Interviewer: A glutamine on one helix of CsgE, a curli assembly and transport component from Hymenobacter, sits amid acidic and hydrophobic side chains. A nanobody is aimed at that site, and both chains are numbered sequentially.

The target, possibly one domain of the protein: MASQRQRAKLGPEASGLVLDQTITKIGHDFYDQFYSRWEAPNGIDDFTVVIGEKPSRGNNAIITVTVNNEQLLEFPLQGKEEIIMDASQQAIEIASNSLQESFNLSQQLERGNKQALETY

The starting nanobody: QVQLVESGGGLVQAGGTLKLSCAASGSISSIRNMAWYRQAPGKQRELVASIANFVSLYYADSVKGRFTISKDNAENTLYLRMNSLKPEDTAVYYCKASAYESDGRYDYWGQGTQVTVSS

Predicted complex (target, then binder):
Amino acid sequence: MASQRQRAKLGPEASGLVLDQTITKIGHDFYDQFYSRWEAPNGIDDFTVVIGEKPSRGNNAIITVTVNNEQLLEFPLQGKEEIIMDASQQAIEIASNSLQESFNLSQQLERGNKQALETY
Amino acid sequence: QVQLVESGGGLVQAGGTLKLSCAASGSISSIRNMAWYRQAPGKQRELVASIANFVSLYYADSVKGRFTISKDNAENTLYLRMNSLKPEDTAVYYCKASAYESDGRYDYWGQGTQVTVSS
């Protein structure tokens, strides 16, 4: 039984794009939380993350998260600071995992092509 | 100062069901988000499912409809109920918690529990 601890990195360090296409104050607050804590996976610097918002009735925003033209998330968000903080952290985790998976796949394809050429 | 202990893994036939548990202890009031990750041999660790404090749920496409993440706040235990298991689900499953502490934000990981699905 052992737990491991890692200090989470803070703030943006990557050269990719994180765009704000939100409409409401709730959406802008979500984007600010997302952007301030966003960190691209190591070695991945060519990406676009779009934080968007769909029209909604009532006091909730409908937030979307799109990575490289693929929408990963769409969810209602209440305008409470703790909810926005928790949701933005979860969205960061999901977006970062998506970039890592796409990067891993592209490397596997490049290695397979290179091996085929060398063995021919 | 958060400790995570996974349990409930094992060997199961394809189509079977398992329920994983992750007990959290220590400075648990600082935990905001929890998740299950898995790592198959020769692959990188991947996100399976996550839950935020206010019932914001996420599932990877490969497990959606088959897996259910839940949390018992009274017992500070995260669960993953896995139905219709496939050999592709074979992996070590890890519990993760993200906490906000006075000196920053930290991620905590458990030691993992093995799930093996036989064909």

How do they meet?

Designer: That glutamine is the target's Q90, hydrogen-bonded to the binder's S50 and S56 in CDR2. CDR1 lies against the target's D86, CDR3 reaches M85, Q89 and E93, and the binder's framework covers I94 and N97. All structures and binding outcomes here are predictions from a modeled interface, with nothing measured.

Interviewer: What does N53S+V55I+Y108Q do?

Designer: It is predicted to boost binding and becomes the current lead. In CDR2, V55 has no stable contact, whereas the longer I55 reaches the target's A87 and Q90, a plausible source of the gain. Binder position 53 still only grazes the target's D86, and 108 in CDR3 stays out of contact.

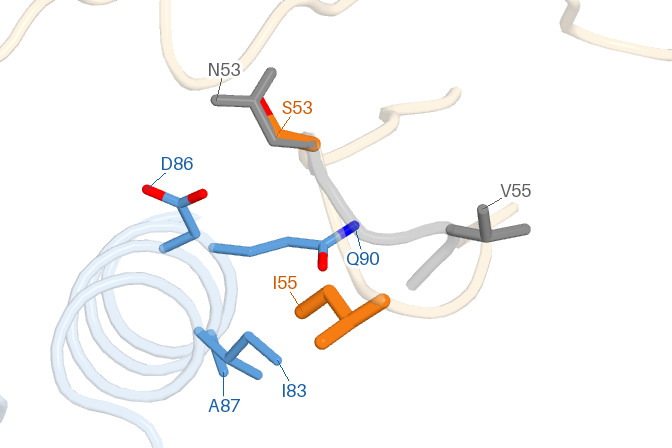
V55I and N53S near the target's I83, D86, A87 and Q90, with old side chains gray, new ones orange and target residues blue. The close-ups each come from a single predicted structure, whose polar contacts are dashed; the description keeps to bonds found in a majority of the models.

Interviewer: And A52H+I55F+Y100A on that lead?

Designer: Predicted affinity falls sharply, and the model cannot place the binder reliably. In the lead, A52 sits against the target's D86 and Q90, and Y100 against its R37 and M85. Two new rings may crowd CDR2 while CDR3 loses one.

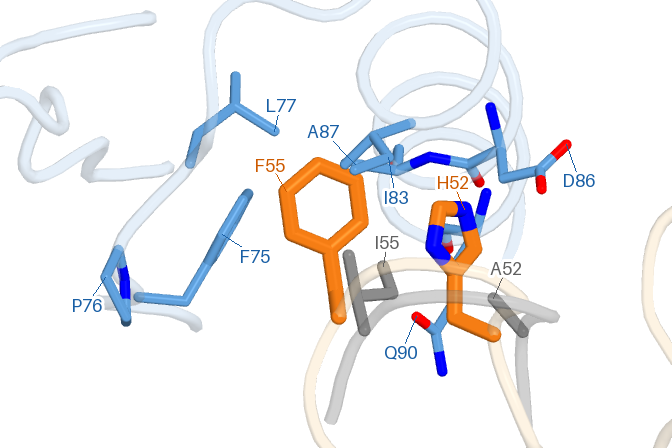
I55F and A52H overlaid on the lead's pose, near the target's F75, D86, A87 and Q90.

Interviewer: What about N33W+A52E?

Designer: It is far less likely to bind, by the model, with no dependable pose. N33 in CDR1 hydrogen-bonds to the backbone of the target's D86. Tryptophan may be too bulky there, and E52 would bring negative charge beside that same aspartate.

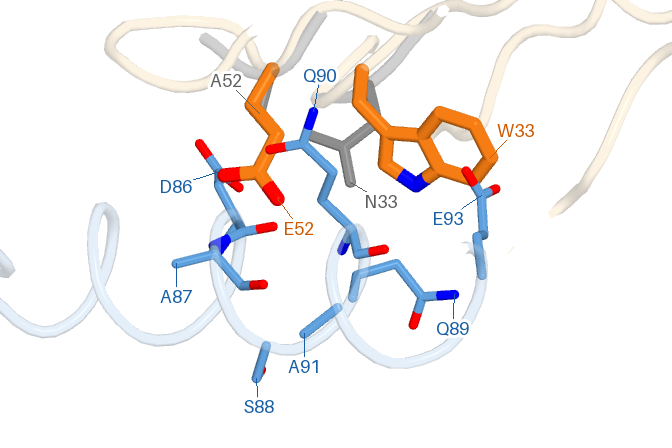
N33W and A52E overlaid on the lead's pose, near the target's D86, Q89 and Q90.

Interviewer: How does R32K+N33L fare?

Designer: It is predicted to bind much more weakly, and its placement is uncertain. The lead's R32 forms salt bridges with the target's E82 and D86. Lysine keeps the charge but may not span both, and leucine's side chain cannot replace the hydrogen bond from N33.

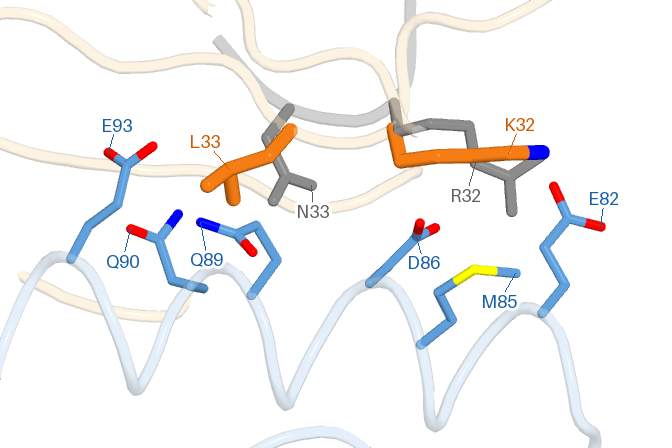
R32K and N33L near the target's E82, D86 and Q90.

Interviewer: Then S50G+F54V+R105G?

Designer: Predicted affinity falls steeply, leaving no trustworthy pose. All three swaps shrink side chains that touch the target: S50 bonds to its Q90, F54 rests on I83, and R105 lies along Q89. Their separate costs are unknown.

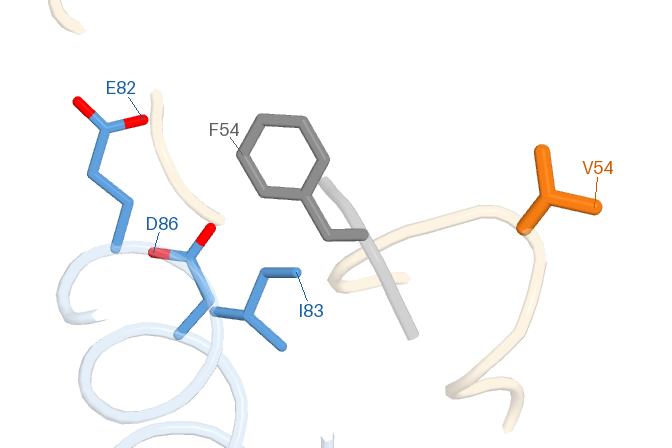
F54V overlaid on the lead's pose, near the target's E82, I83 and D86.

Interviewer: What happens with F54M+Y100F?

Designer: The pair is predicted to diminish binding greatly, again without a settled pose. Both swaps keep hydrophobic side chains where the lead meets the target's I83 and M85, so the contacts don't explain so large a loss.

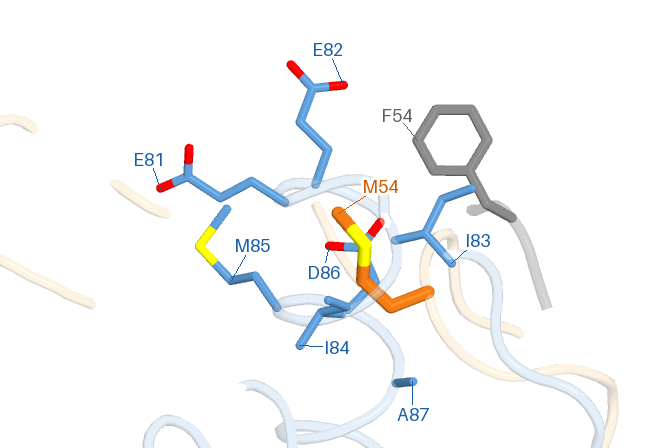
F54M overlaid on the lead's pose, near the target's E82, I83 and D86.

Interviewer: And S53R+Q108Y?

Designer: By the model, it is much less likely to bind, and it docks unreliably. Y108 simply restores the starting residue, away from the target, so suspicion falls on R53. Replacing a serine that skims the target's D86 may cost more in bulk than it offers in charge.

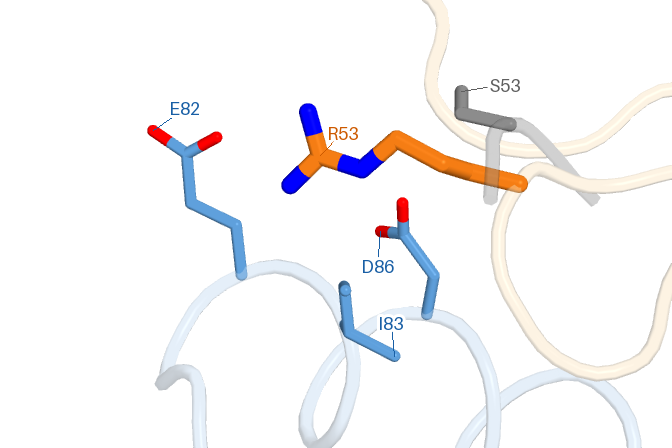
S53R overlaid on the lead's pose, near the target's E82, I83 and D86.

Interviewer: Where does S50H+A52N+F54R land?

Designer: Far below the lead in predicted affinity, with no clear pose. Two small residues beside the target's Q90 grow, and a charge replaces the ring on its I83. Crowding is plausible, though unconfirmed.

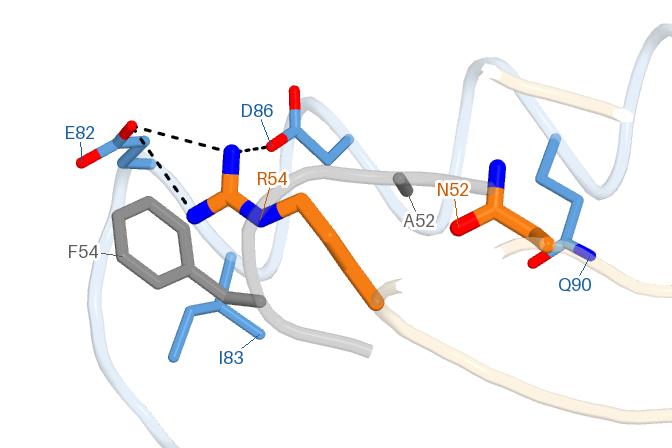
F54R and A52N near the target's I83, D86 and Q90.

Interviewer: What of A52L+S98D?

Designer: It is predicted to bind far more weakly, and the pose is unresolved. Leucine may not fit alanine's space against the target's D86 and Q90. In CDR3, S98 brushes the target's E93, which could repel an aspartate.

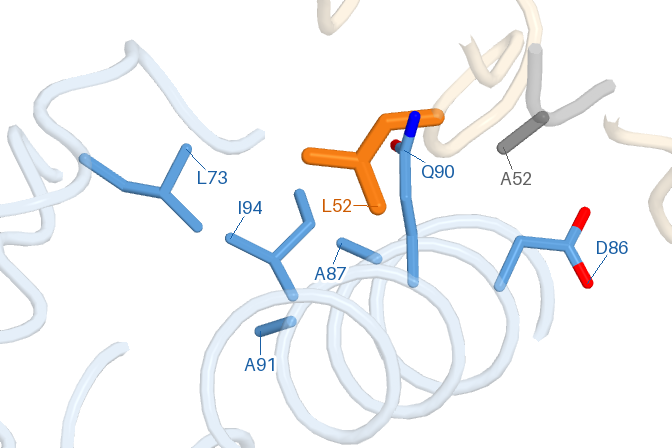
A52L overlaid on the lead's pose, near the target's D86, A87 and Q90.

Interviewer: How about A52G+S56I+R105F?

Designer: Predicted affinity rises sharply, making this the current lead. I56 keeps the backbone hydrogen bond to the target's Q90 and adds packing against F75, A87 and Q90. F105 covers the target's R37, M85 and Q89, where arginine reaches only Q89. G52 draws back from the helix, perhaps letting it settle closer, and the binder's N33 now touches Q90. Extra hydrophobic burial probably helps, but the three swaps share the credit.

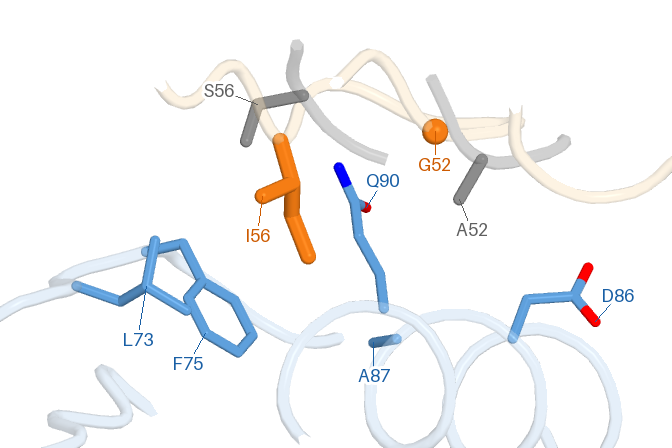
S56I and A52G near the target's L73, F75, A87 and Q90.

Interviewer: From there, R32W+S53D+S98R?

Designer: It is predicted to diminish binding severely, with no credible pose. Tryptophan gives up R32's salt bridge to the target's E82, D53 puts an acid near its D86, and R98 adds bulk near its Q89. Any of these could contribute.

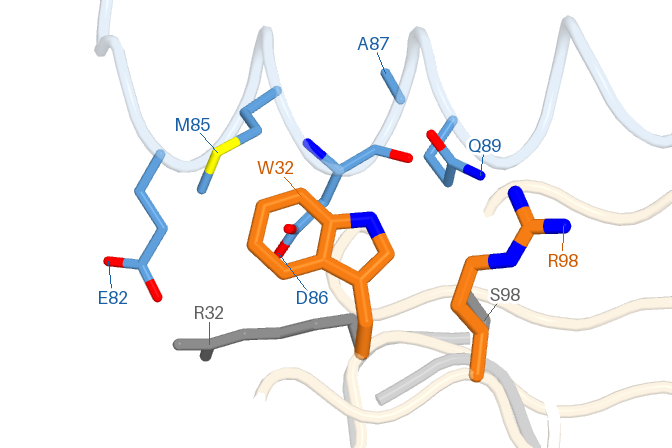
R32W and S98R overlaid on the lead's pose, near the target's E82, D86 and Q89.

Interviewer: And S50Y+F54R+I55L?

Designer: The model finds it far less likely to bind and cannot position it. I55 has no lasting contact in this lead, so the likelier causes are a large ring replacing S50 at the target's Q90, or arginine replacing F54 at its I83.

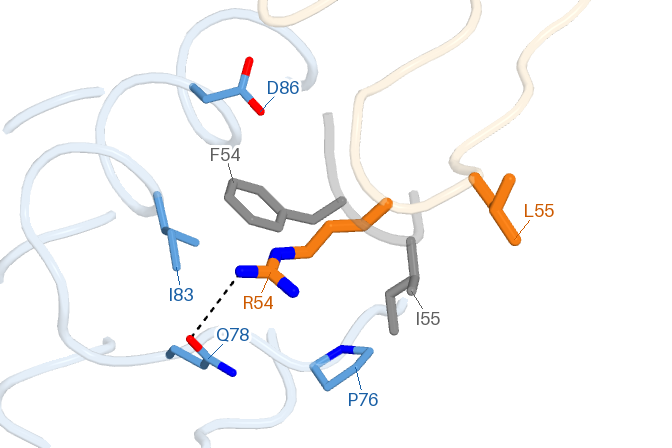
F54R and I55L near the target's P76, I83 and D86.

Interviewer: What comes of S53A+Y100I+F105A?

Designer: Predicted affinity falls a long way. A53 grazes the target's D86 as before, and I100 keeps contact with M85 while adding Q89. But A105 leaves the target's R37 and M85 and scarcely reaches Q89, so the missing ring is the likeliest cause.

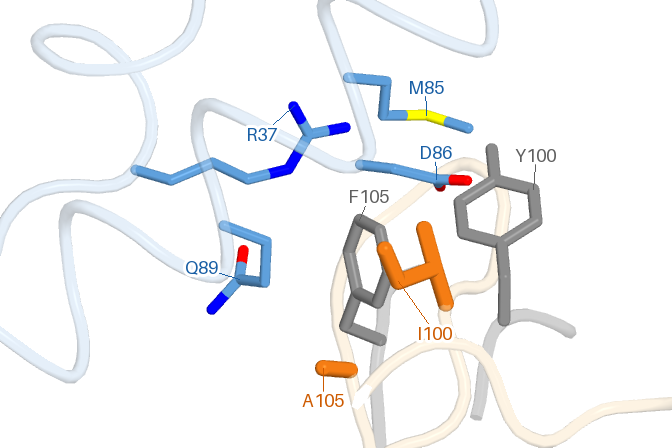
F105A and Y100I near the target's R37, M85 and Q89.

Interviewer: What about N33S+L57I?

Designer: It is predicted to bind more tightly and becomes the current lead. S33 stays against the target's Q90 but drops the hydrogen bond to D86's backbone, so that bond appears dispensable. Position 57 in CDR2 makes no steady contact either way. The contacts don't account for the gain.

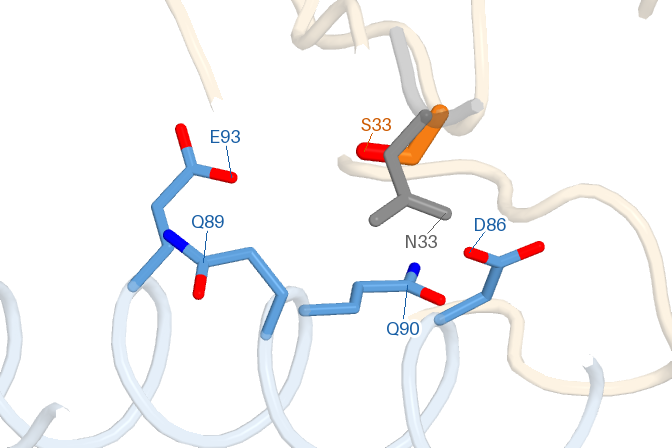
N33S near the target's D86, Q89, Q90 and E93.

Interviewer: Then G52A+I55K+Y58F?

Designer: This is predicted to diminish binding substantially. K55 loses the contact that I55 now makes with the target's P76, and F58 keeps I94 but loses L73. A52 presses on the target's Q90 while the binder's S33 comes off it. A new hydrogen bond from S53 to the target's D86 apparently cannot offset the lost packing.

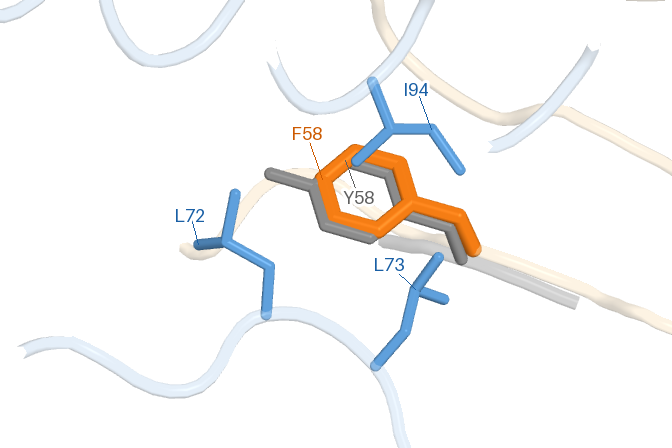
Y58F near the target's L72, L73 and I94.

Interviewer: How does R32I+S50T+I51L do?

Designer: It is much less likely to bind, by the model. I32 loses the salt bridge to the target's E82 and hardly meets D86, while T50 keeps its bond to Q90 and L51 stays marginal. CDR2 gains two backbone hydrogen bonds, but I56 loses its own, and F105 leaves the target's Q89. The lost charge pair is a reasonable suspect.

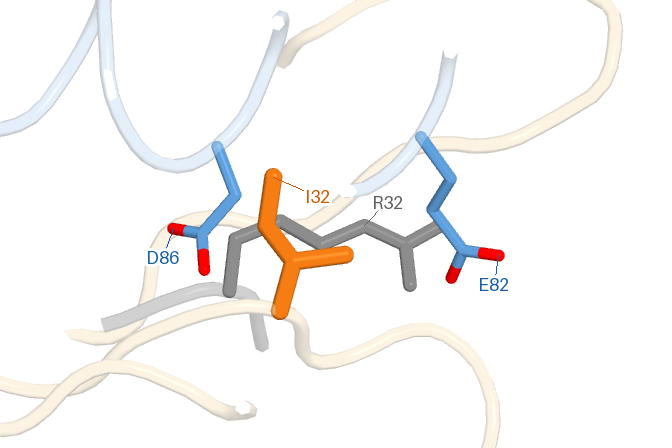
R32I near the target's E82 and D86.

Interviewer: And F54E+F105Y?

Designer: Predicted affinity is essentially unchanged, so the lead stands. E54 lets go of the target's I83. Y105 loses the target's R37, but stays on M85 and Q89 and hydrogen-bonds to D86 and the backbone of M85. A gain may cancel a loss, or both swaps may be neutral; either way, F54 is not indispensable.

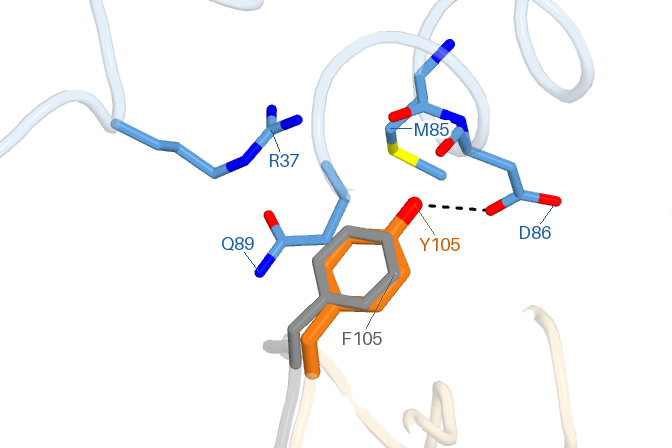
F105Y near the target's R37, M85, D86 and Q89.

Interviewer: What does I51A+F105Q give?

Designer: It is predicted to bind much more weakly. Binder position 51 remains at the fringe of the target's Q90. Q105 hydrogen-bonds to the target's Q89 but abandons R37 and M85, again suggesting that a ring's broad coverage matters, although A51 could also unsettle CDR2.

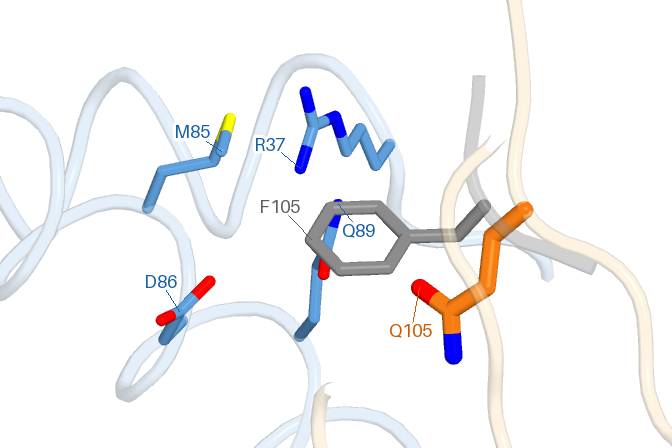
F105Q near the target's R37, M85 and Q89.

Interviewer: Which design comes out best overall?

Designer: The lead from the N33S+L57I step, which also carries N53S+V55I+Y108Q and A52G+S56I+R105F. It is predicted to bind far more tightly than the start, with a confidently modeled interface.

Its sequence: QVQLVESGGGLVQAGGTLKLSCAASGSISSIRSMAWYRQAPGKQRELVASIGSFIIIYYADSVKGRFTISKDNAENTLYLRMNSLKPEDTAVYYCKASAYESDGFYDQWGQGTQVTVSS

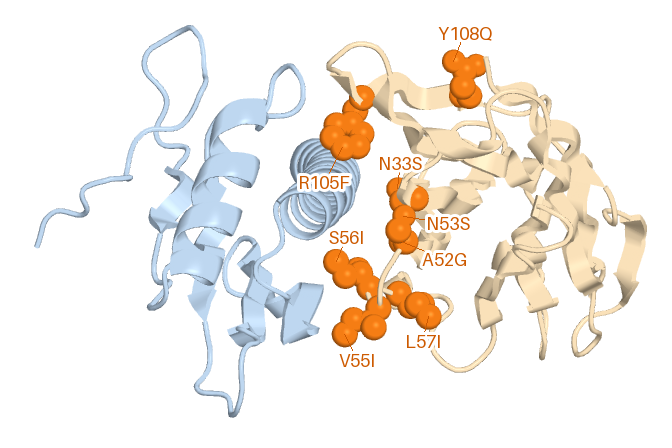
The final complex, target pale blue and binder pale orange, with side chains that differ from the start as orange spheres.

Interviewer: So what does this target want from a binder?

Designer: The predictions favor small residues around the target's Q90: serines at binder positions 33 and 50, and glycine at 52. Beside them, they favor hydrophobic cover, with I56 on the target's F75 and A87, I55 on P76, and Y58 on L73 and I94. In CDR3, they favor phenylalanine or perhaps tyrosine at 105, over the target's M85 and Q89, with Y100 alongside. The best design also pairs its R32 with the target's E82, and its K96 and framework Y37 with E93.

Most of these preferences are inferred from combined swaps. With that caution, the predictions argue against bulky residues at binder positions 33, 50 and 52, new acids facing the target's D86 or E93, replacing R32, and giving up the ring at 105.